Student: A glutamate on a short helix sits amid the site this antibody Fv faces on a DUF2778 domain-containing protein from Pseudomonadota.

The target is: MTWVYDVKKKTFELNGKYQFSALYAGAPGYKNDPEFECVVNKGPLPRGRYRITGIPFTHHHAGKFTLRLEPYKSNNMCGRSGFLIHGDSTRHPGEASNGCIIVGPKHRKAIWESNDKEVVVI

The starting Fv, numbered sequentially along each chain, is: VH: QVQLVQSGAEVKKPGASVKVSCKASGYTFTHYPINWVRQAPRQGLEWMGMIFANNGLTRYAQKFKDRVTMTRDTSTSTVYMELSSLRSEDTAVYYCARGLSPEIPHALAYWGQGTLVTVSS VL: DIVMTQTPLSLSVTPGQPASISCRSSESLVNSDGNTGLYWYLHKPGQPPQLLIYLVSNRASGVPDRFSGSGSGTDFTLKISRVEAEDVGVYYCMQRKDPTRTFGGGTKVEIK

Predicted complex (target, then binder):
């Protein structure tokens, strides 16, 4: 089964059914608009297919229970890399993303515990 | 220098289709969407839609979504716009256009020379 | 779709005099990220459209500083402080508030 993340709507669906919403993807001025997907370090992650790899980890900038997203080779990533699903900044809310999907801890745990590792970004 | 070079003028009958090409040069083709805008005689500018060169995804204006198809060929850096079921009101100059920069993609700064499509019986 | 209304439909201006073009949108052009998606173009006969102003008030490269844009929300203005012969053409505003773009009806500027 495959998660579907809609960049504009900020929605996660599983098997066509809405599950929950992300907070945002992309930097201030570039959030949630796929027309910015090729803007390095600012736009939301490019649309395409990704796989959650490894196990949840503590990232030195992104914090606890971070999920790594690896793009499929068929994606055109506009030279961009290093995408994650992680939490918001407590110090600077709304400014935690350079393209990564920002999601609360309850929902990140739900994604991981589903055992569905495929994420299609639309 | 950024260039968008379009295919030549076309004359079509009602009910036919037309496919206009837009060849890009002078930049990294896959990093910029291409927009299509037309102008019928004595009318204003009208946005038709856009294609993302990196992945081929499209966004069409509601008026055209059932009749327009946009495609691209990354090996030739070329975008195509096909308009089907042509009517006399589709007589217009058709332009392809690219955004100013990846950071300001909505400001249409670079334009093709235009392609006149004439639909007459 | 967001409707863009331009006034006047045409202007006839003595060279060296100011000109002002109004553009009104049917809804706010402020996007959720705070940017206002309003653009100005000049379309001269026999040429493709030319970008003049992006995001309300930013002049595109090569556009003379006699052109300025202002406004907010639903009401926008393009001003030409001193109209010159090369400024003749049809001026269009354009909105981009995802997912679509809409042009205004145009304002023809002529020299008296």
């Amino acid at each position: 089964m495959t998660w579907v993340y809609d960049v504009k709507k900020k929605t996660f669906e599983l098997n066509g059914k809405y599950q929950f919403s992300a907070l945002y993807a992309g930097a201030p001025g570039y959030k949630n608009d796929p027309e910015f997907e090729c803007v390095v370090n600012k736009g939301p992650l490019p649309r395409g297919r990704y796989r959650i790899t490894g196990i949840p980890f503590t990232h030195h900038h992104a914090g606890k229970f971070t999920l790594r997203l690896e793009p499929y080779k068929s994606n055109n990533m506009c030279g961009r890399s290093g995408f994650l699903i992680h939490g918001d900044s407590t110090r600077h809310p709304g400014e935690a993303s350079n393209g990564c999907i920002i999601v609360g801890p309850k929902h990140r745990k739900a994604i991981w515990e589903s055992n569905d590792k495929e994420v299609v970004v639309i | 220098q950024v260039q968008l070079v379009q295919s030549g003028a076309e004359v079509k009958k009602p009910g036919a289709s037309v496919k206009v090409s837009c060849k890009a040069s002078g930049y990294t083709f896959t990093h910029y969407p291409i927009n299509w805008v037309r102008q019928a005689p004595r009318q204003g500018l009208e946005w038709m839609g856009m294609i993302f060169a990196n992945n081929g995804l499209t966004r069409y204006a509601q008026k055209f979504k059932d009749r327009v198809t946009m495609t691209r060929d990354t090996s030739t850096s070329t975008v195509y716009m096909e308009l089907s079921s042509l009517r006399s009101e589709d007589t217009a100059v058709y332009y392809c256009a690219r955004g100013l920069s990846p950071e300001i993609p909505h400001a249409l700064a670079y334009w093709g020379q235009g392609t006149l499509v004439t639909v007459s019986s | 779709d967001i409707v863009m209304t331009q006034t006047p439909l045409s202007l006839s201006v003595t060279p060296g005099q100011p000109a002002s073009i109004s553009c009104r949108s049917s809804e706010s052009l402020v996007n959720s990220d705070g940017n206002t998606g309003l653009y100005w173009y000049l379309h001269k006969p026999g040429q493709p459209p030319q970008l003049l102003i992006y995001l309300v008030s930013n002049r595109a490269s090569g556009v003379p500083d006699r052109f300025s844009g202002s406004g907010s929300g639903t009401d926008f203005t393009l001003k030409i402080s001193r109209v010159e012969a090369e400024d003749v053409g049809v001026y269009y505003c354009m909105q981009r508030k995802d997912p679509t773009r809409t042009f205004g009806g145009g304002t023809k500027v002529e020299i008296k």

Tutor: That is target Glu35. All structures and outcomes here are computed predictions, untested by experiment. Each variant is compared with the template, the best design so far.

Student: Heavy-chain Phe52 rests against target Glu35 and Arg47, while heavy-chain Arg59 forms a salt bridge with Glu35 but lies near the like-charged Arg47. What is the impact of Phe52Leu/Arg59Val?

Tutor: Predicted binding strength decreases sharply, and the Fv cannot be placed reliably. Losing the ring, the charge or both may be responsible.

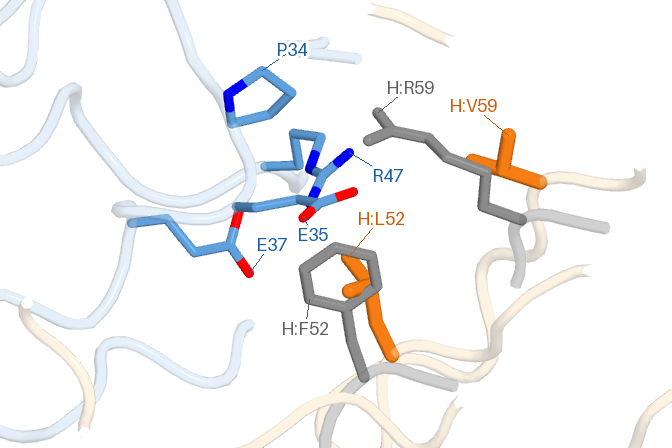
Heavy-chain Phe52Leu/Arg59Val, with old side chains gray, new ones orange, and target Pro34, Glu35, Glu37 and Arg47 blue. Dashes in these pictures mark polar contacts in a single prediction; the text goes by what most predictions agree on, which may be fewer bonds.

Student: Heavy-chain His31 touches target Cys78 and hydrogen-bonds to its backbone. Compared with the template, has the His31Asn variant improved binding?

Tutor: No, predicted binding declines, and the docking is uncertain. Asparagine may be too small or polar to lie well against the cysteine.

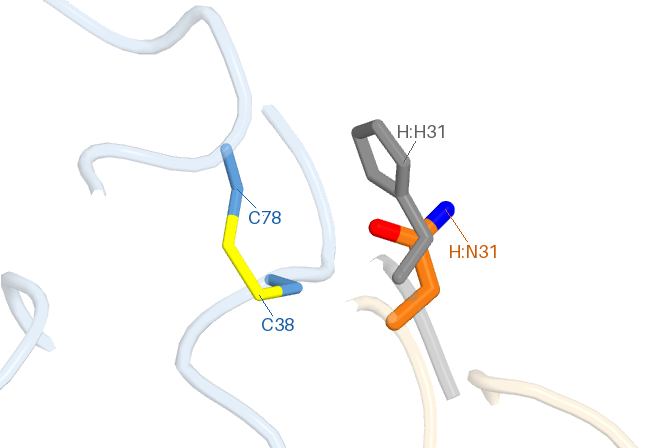
Heavy-chain His31Asn beside target Cys38 and Cys78.

Student: Heavy-chain Leu57 leans on target Arg47, and light-chain Arg101 pairs with target Glu35. If I introduce Leu57Gln/Arg101Asn, does binding go down?

Tutor: Yes, it is predicted to drop steeply, leaving no trustworthy arrangement. Removing a charge partner of Glu35 is a plausible cause, though the leucine may matter too.

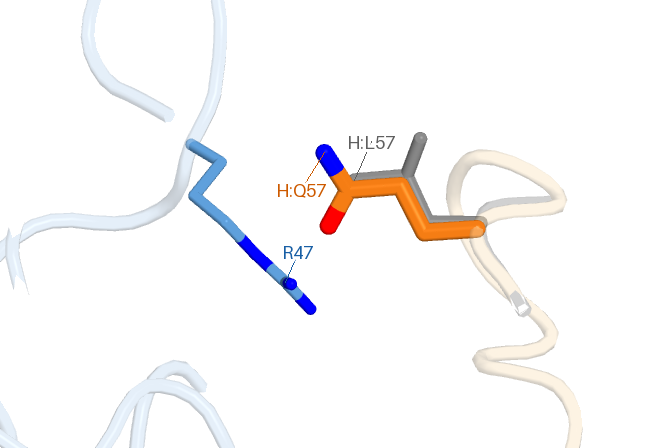
Heavy-chain Leu57Gln near target Arg47, laid onto the template's pose.

Student: Light-chain Asn35, in CDR-L1, only grazes target Gly29. Is the binder improved by Asn35Ile?

Tutor: It appears so in the predictions, and this becomes the template. Isoleucine also just brushes Gly29, but light-chain Asp33 gains a hydrogen bond to that glycine's backbone. The branched, hydrophobic side chain may help position the loop.

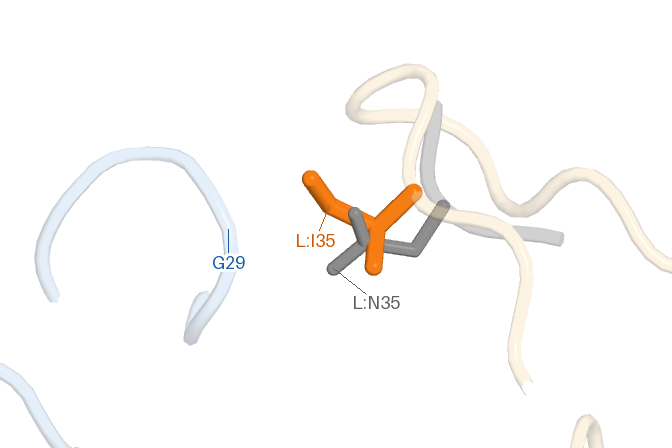
Light-chain Asn35Ile beside target Gly29.

Student: Is light-chain Ile35Thr/Arg101Asn favourable? It replaces that isoleucine by target Gly29 and the arginine paired with target Glu35.

Tutor: No, it is predicted to be strongly unfavourable, with no dependable placement. Both variants containing Arg101Asn fare very badly, which points to the salt bridge, although neither isolates it.

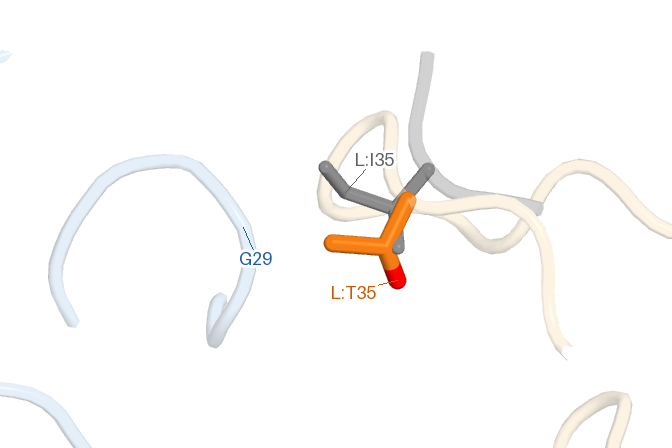
Light-chain Ile35Thr near target Gly29, laid onto the template's pose.

Student: Heavy-chain Phe52 and Arg59 still meet target Glu35, through packing and charge respectively. How does Phe52Ile/Arg59Ser affect binding strength?

Tutor: Computed binding strength falls greatly, and the complex is too uncertain to read. Smaller side chains seem poor substitutes for this pair, but I cannot divide the blame.

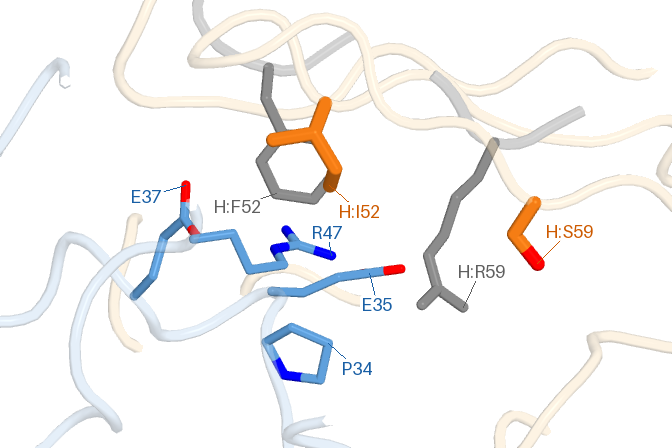
Heavy-chain Phe52Ile/Arg59Ser with target Pro34, Glu35, Glu37 and Arg47.

Student: Heavy-chain His31 still hydrogen-bonds to target Cys78. Does His31Leu bind better than the template?

Tutor: No, predicted binding is on a par, so histidine stays. Leucine gives up the hydrogen bond but nestles against target Cys38 and Cys78. Since leucine is tolerated and asparagine is not, packing probably matters more here than hydrogen bonding.

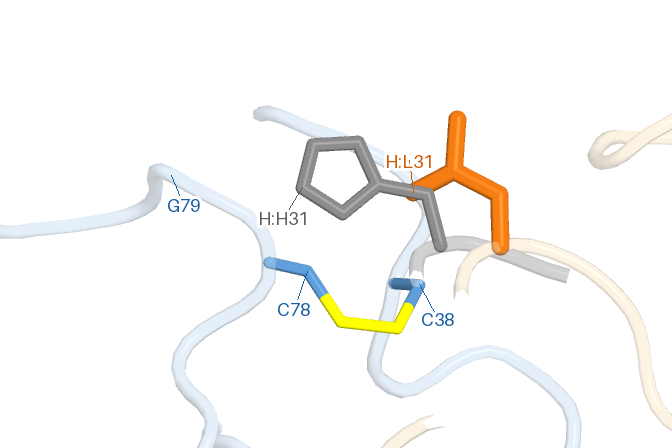
Heavy-chain His31Leu with target Cys38, Cys78 and Gly79.

Student: Light-chain Arg96, in CDR-L3, forms salt bridges with target Asp33 and Glu35. If I introduce Arg96Tyr, does binding go down?

Tutor: Yes, modelled binding drops. Tyrosine hydrogen-bonds to target Asp33 and lies against Glu35, but a neutral ring presumably complements these acids less well than a positive charge.

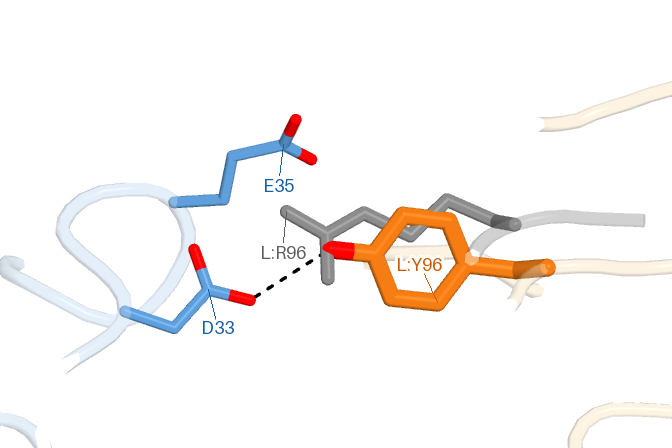
Light-chain Arg96Tyr facing target Asp33 and Glu35.

Student: Heavy-chain Thr30 skims target Cys38, Asn76 and Cys78, as light-chain Ile35 does target Gly29. Is the binder improved by Thr30Ile/Ile35Ser?

Tutor: It appears not; predicted binding worsens. Heavy-chain Ile30 keeps the same faint contacts, while light-chain Ser35 makes no lasting contact and light-chain Asp33 loses its hydrogen bond to Gly29. That suggests the serine is at fault, without proving it.

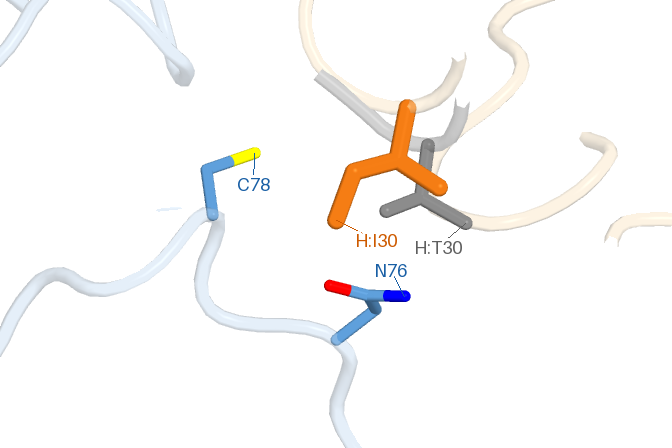
Heavy-chain Thr30Ile near target Asn76 and Cys78.

Student: Light-chain Asp33 touches target Pro28, Gly29 and Lys31, with that backbone hydrogen bond to Gly29. Is Asp33Glu a favourable mutation?

Tutor: Yes, it is predicted to be highly favourable, and it joins the template. Glutamate keeps the hydrogen bond and the Gly29 and Lys31 contacts. Elsewhere, heavy-chain Phe52 gains packing against target Pro34 and Arg47, and heavy-chain Pro105 against target Glu35, although heavy-chain Glu103 and His106 lose hydrogen bonds. The longer side chain may hold the target loop while letting the Fv settle better.

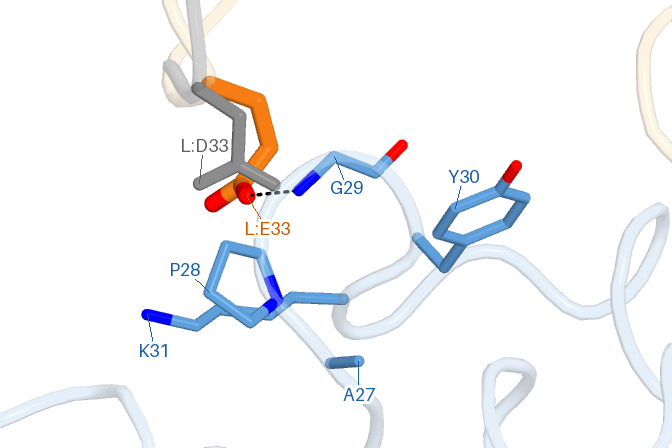
Light-chain Asp33Glu along the target loop from Ala27 to Lys31.

Student: In this template, light-chain Arg96 still bridges target Asp33 and Glu35. What is the impact of Arg96Ser?

Tutor: Expected binding strength decreases sharply. Serine has no persistent contact with the target, and the packing just gained by heavy-chain Phe52 and Pro105 disappears. It probably lacks both the reach and the charge these acids call for.

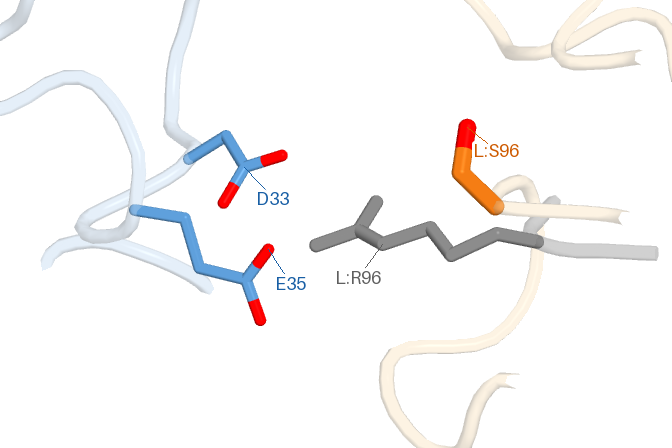
Light-chain Arg96Ser facing target Asp33 and Glu35.

Student: Light-chain Ile35 now rests on target Gly29, and light-chain Arg96 pairs with those acids. Has Ile35Phe/Arg96Lys improved binding over the template?

Tutor: No, predicted binding declines. Phenylalanine still meets Gly29 and lysine keeps the salt bridges, so their own contacts don't explain it. The cost may lie elsewhere: heavy-chain Phe52 leaves target Pro34, heavy-chain Pro105 leaves target Glu35, and heavy-chain His106 loses a hydrogen bond to target Asp33, though it regains one to Glu35.

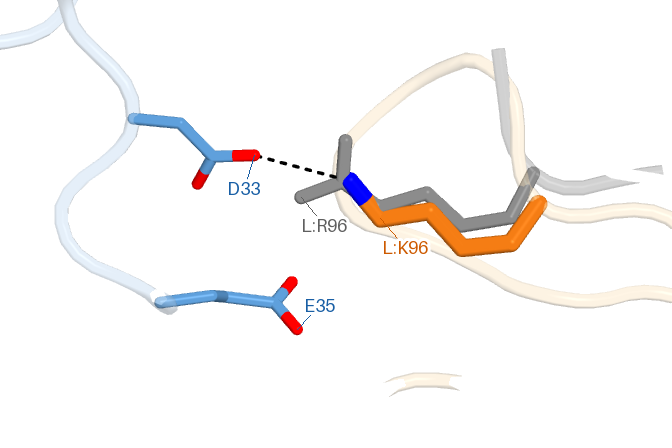
Light-chain Arg96Lys, from the paired mutations, with target Asp33 and Glu35.

Student: And if I replace that bridging arginine with light-chain Arg96Lys alone, does binding go down?

Tutor: Yes, it drops in the prediction. Lysine now pairs only with target Asp33, and the same heavy-chain contacts change. Charge alone seems insufficient; arginine's broad, flat guanidinium group probably spans the acids in a way that better suits its neighbours.

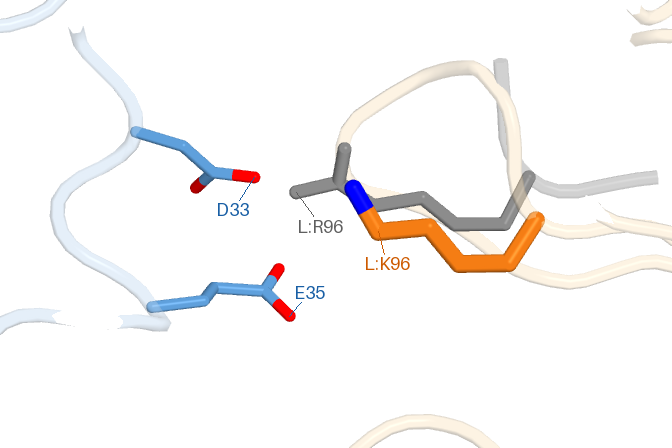
Light-chain Arg96Lys with target Asp33 and Glu35.

Student: Heavy-chain Pro102, in CDR-H3, lightly brushes target Glu35, Phe36 and Val39, while light-chain Ser32 has no consistent contact. Is the binder improved by Pro102Leu/Ser32Asp?

Tutor: It appears so; predicted binding rises, and both mutations enter the template. Leucine only skims target Phe36, Cys38 and Val39, and the aspartate finds no steady partner. Leucine could suit that hydrophobic patch, but the contacts neither explain the gain nor assign it to one mutation.

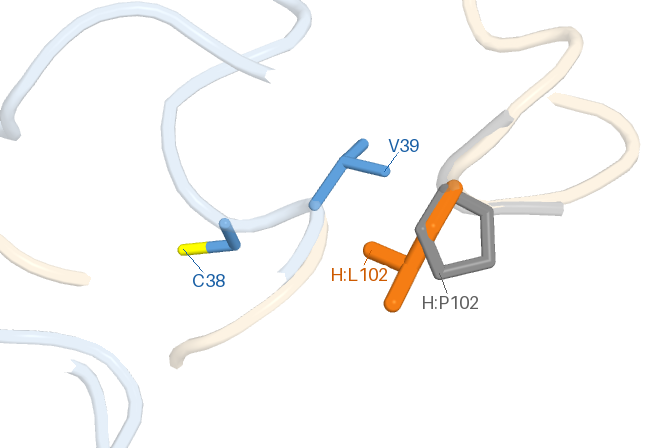
Heavy-chain Pro102Leu near target Cys38 and Val39.

Student: Heavy-chain Leu102 borders that patch, and light-chain Gly37 has no regular contact with the target. Is Leu102Pro/Gly37Ser favourable?

Tutor: No, it is predicted to be unfavourable. Proline grazes target Phe36 and Val39, and serine finds no stable target contact. Hydrogen bonds even appear elsewhere, so the contacts offer little explanation. Either losing leucine or crowding the glycine's position could be the cost.

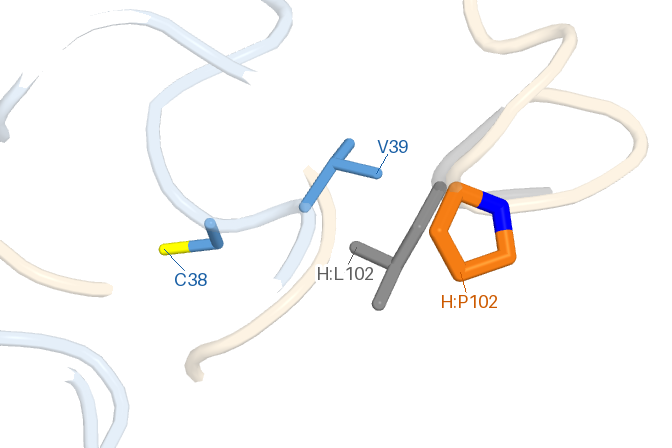
Heavy-chain Leu102Pro near target Cys38 and Val39.

Student: Which design comes out best overall?

Tutor: The one carrying heavy-chain Pro102Leu and light-chain Ser32Asp/Asp33Glu/Asn35Ile. It is predicted to bind far better than the start, with a confidently modelled interface.

Its sequence is: VH: QVQLVQSGAEVKKPGASVKVSCKASGYTFTHYPINWVRQAPRQGLEWMGMIFANNGLTRYAQKFKDRVTMTRDTSTSTVYMELSSLRSEDTAVYYCARGLSLEIPHALAYWGQGTLVTVSS VL: DIVMTQTPLSLSVTPGQPASISCRSSESLVNDEGITGLYWYLHKPGQPPQLLIYLVSNRASGVPDRFSGSGSGTDFTLKISRVEAEDVGVYYCMQRKDPTRTFGGGTKVEIK

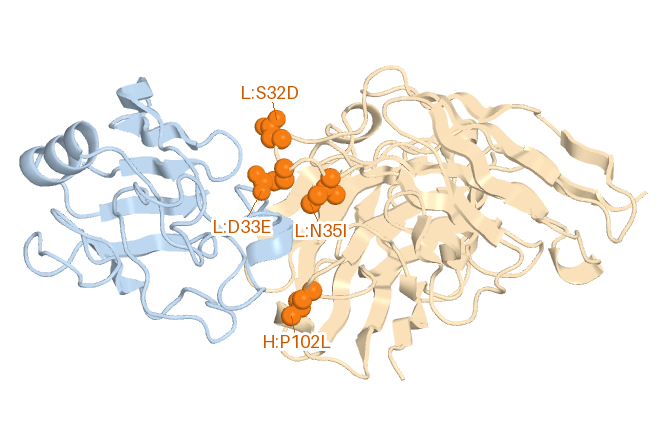
The whole final complex, with the target pale blue, the binder pale orange and side chains that differ from the start as orange spheres.

Student: So what does this target want from a binder?

Tutor: The predictions favour arginines facing its acids: light-chain Arg96 across target Asp33 and Glu35, and light-chain Arg101 on Glu35. Heavy-chain Met50, Phe52, Pro105 and His106 enclose that glutamate, while heavy-chain Asn54 and Asn55, never varied, hydrogen-bond to target Glu37.

Around target Gly29, they favour glutamate at light-chain 33 and isoleucine over small polar residues at light-chain 35. Near the target cysteines, heavy-chain 31 takes a side chain that packs, either histidine or leucine. Heavy-chain Leu102 and light-chain Asp32 are supported only as a pair.

They argue against asparagine at heavy-chain 31, shrinking heavy-chain Phe52 and Arg59 together, and probably neutralising light-chain Arg101. At light-chain 96, avoid serine, tyrosine and even lysine: the target's acids seem to need arginine's shape as well as its charge.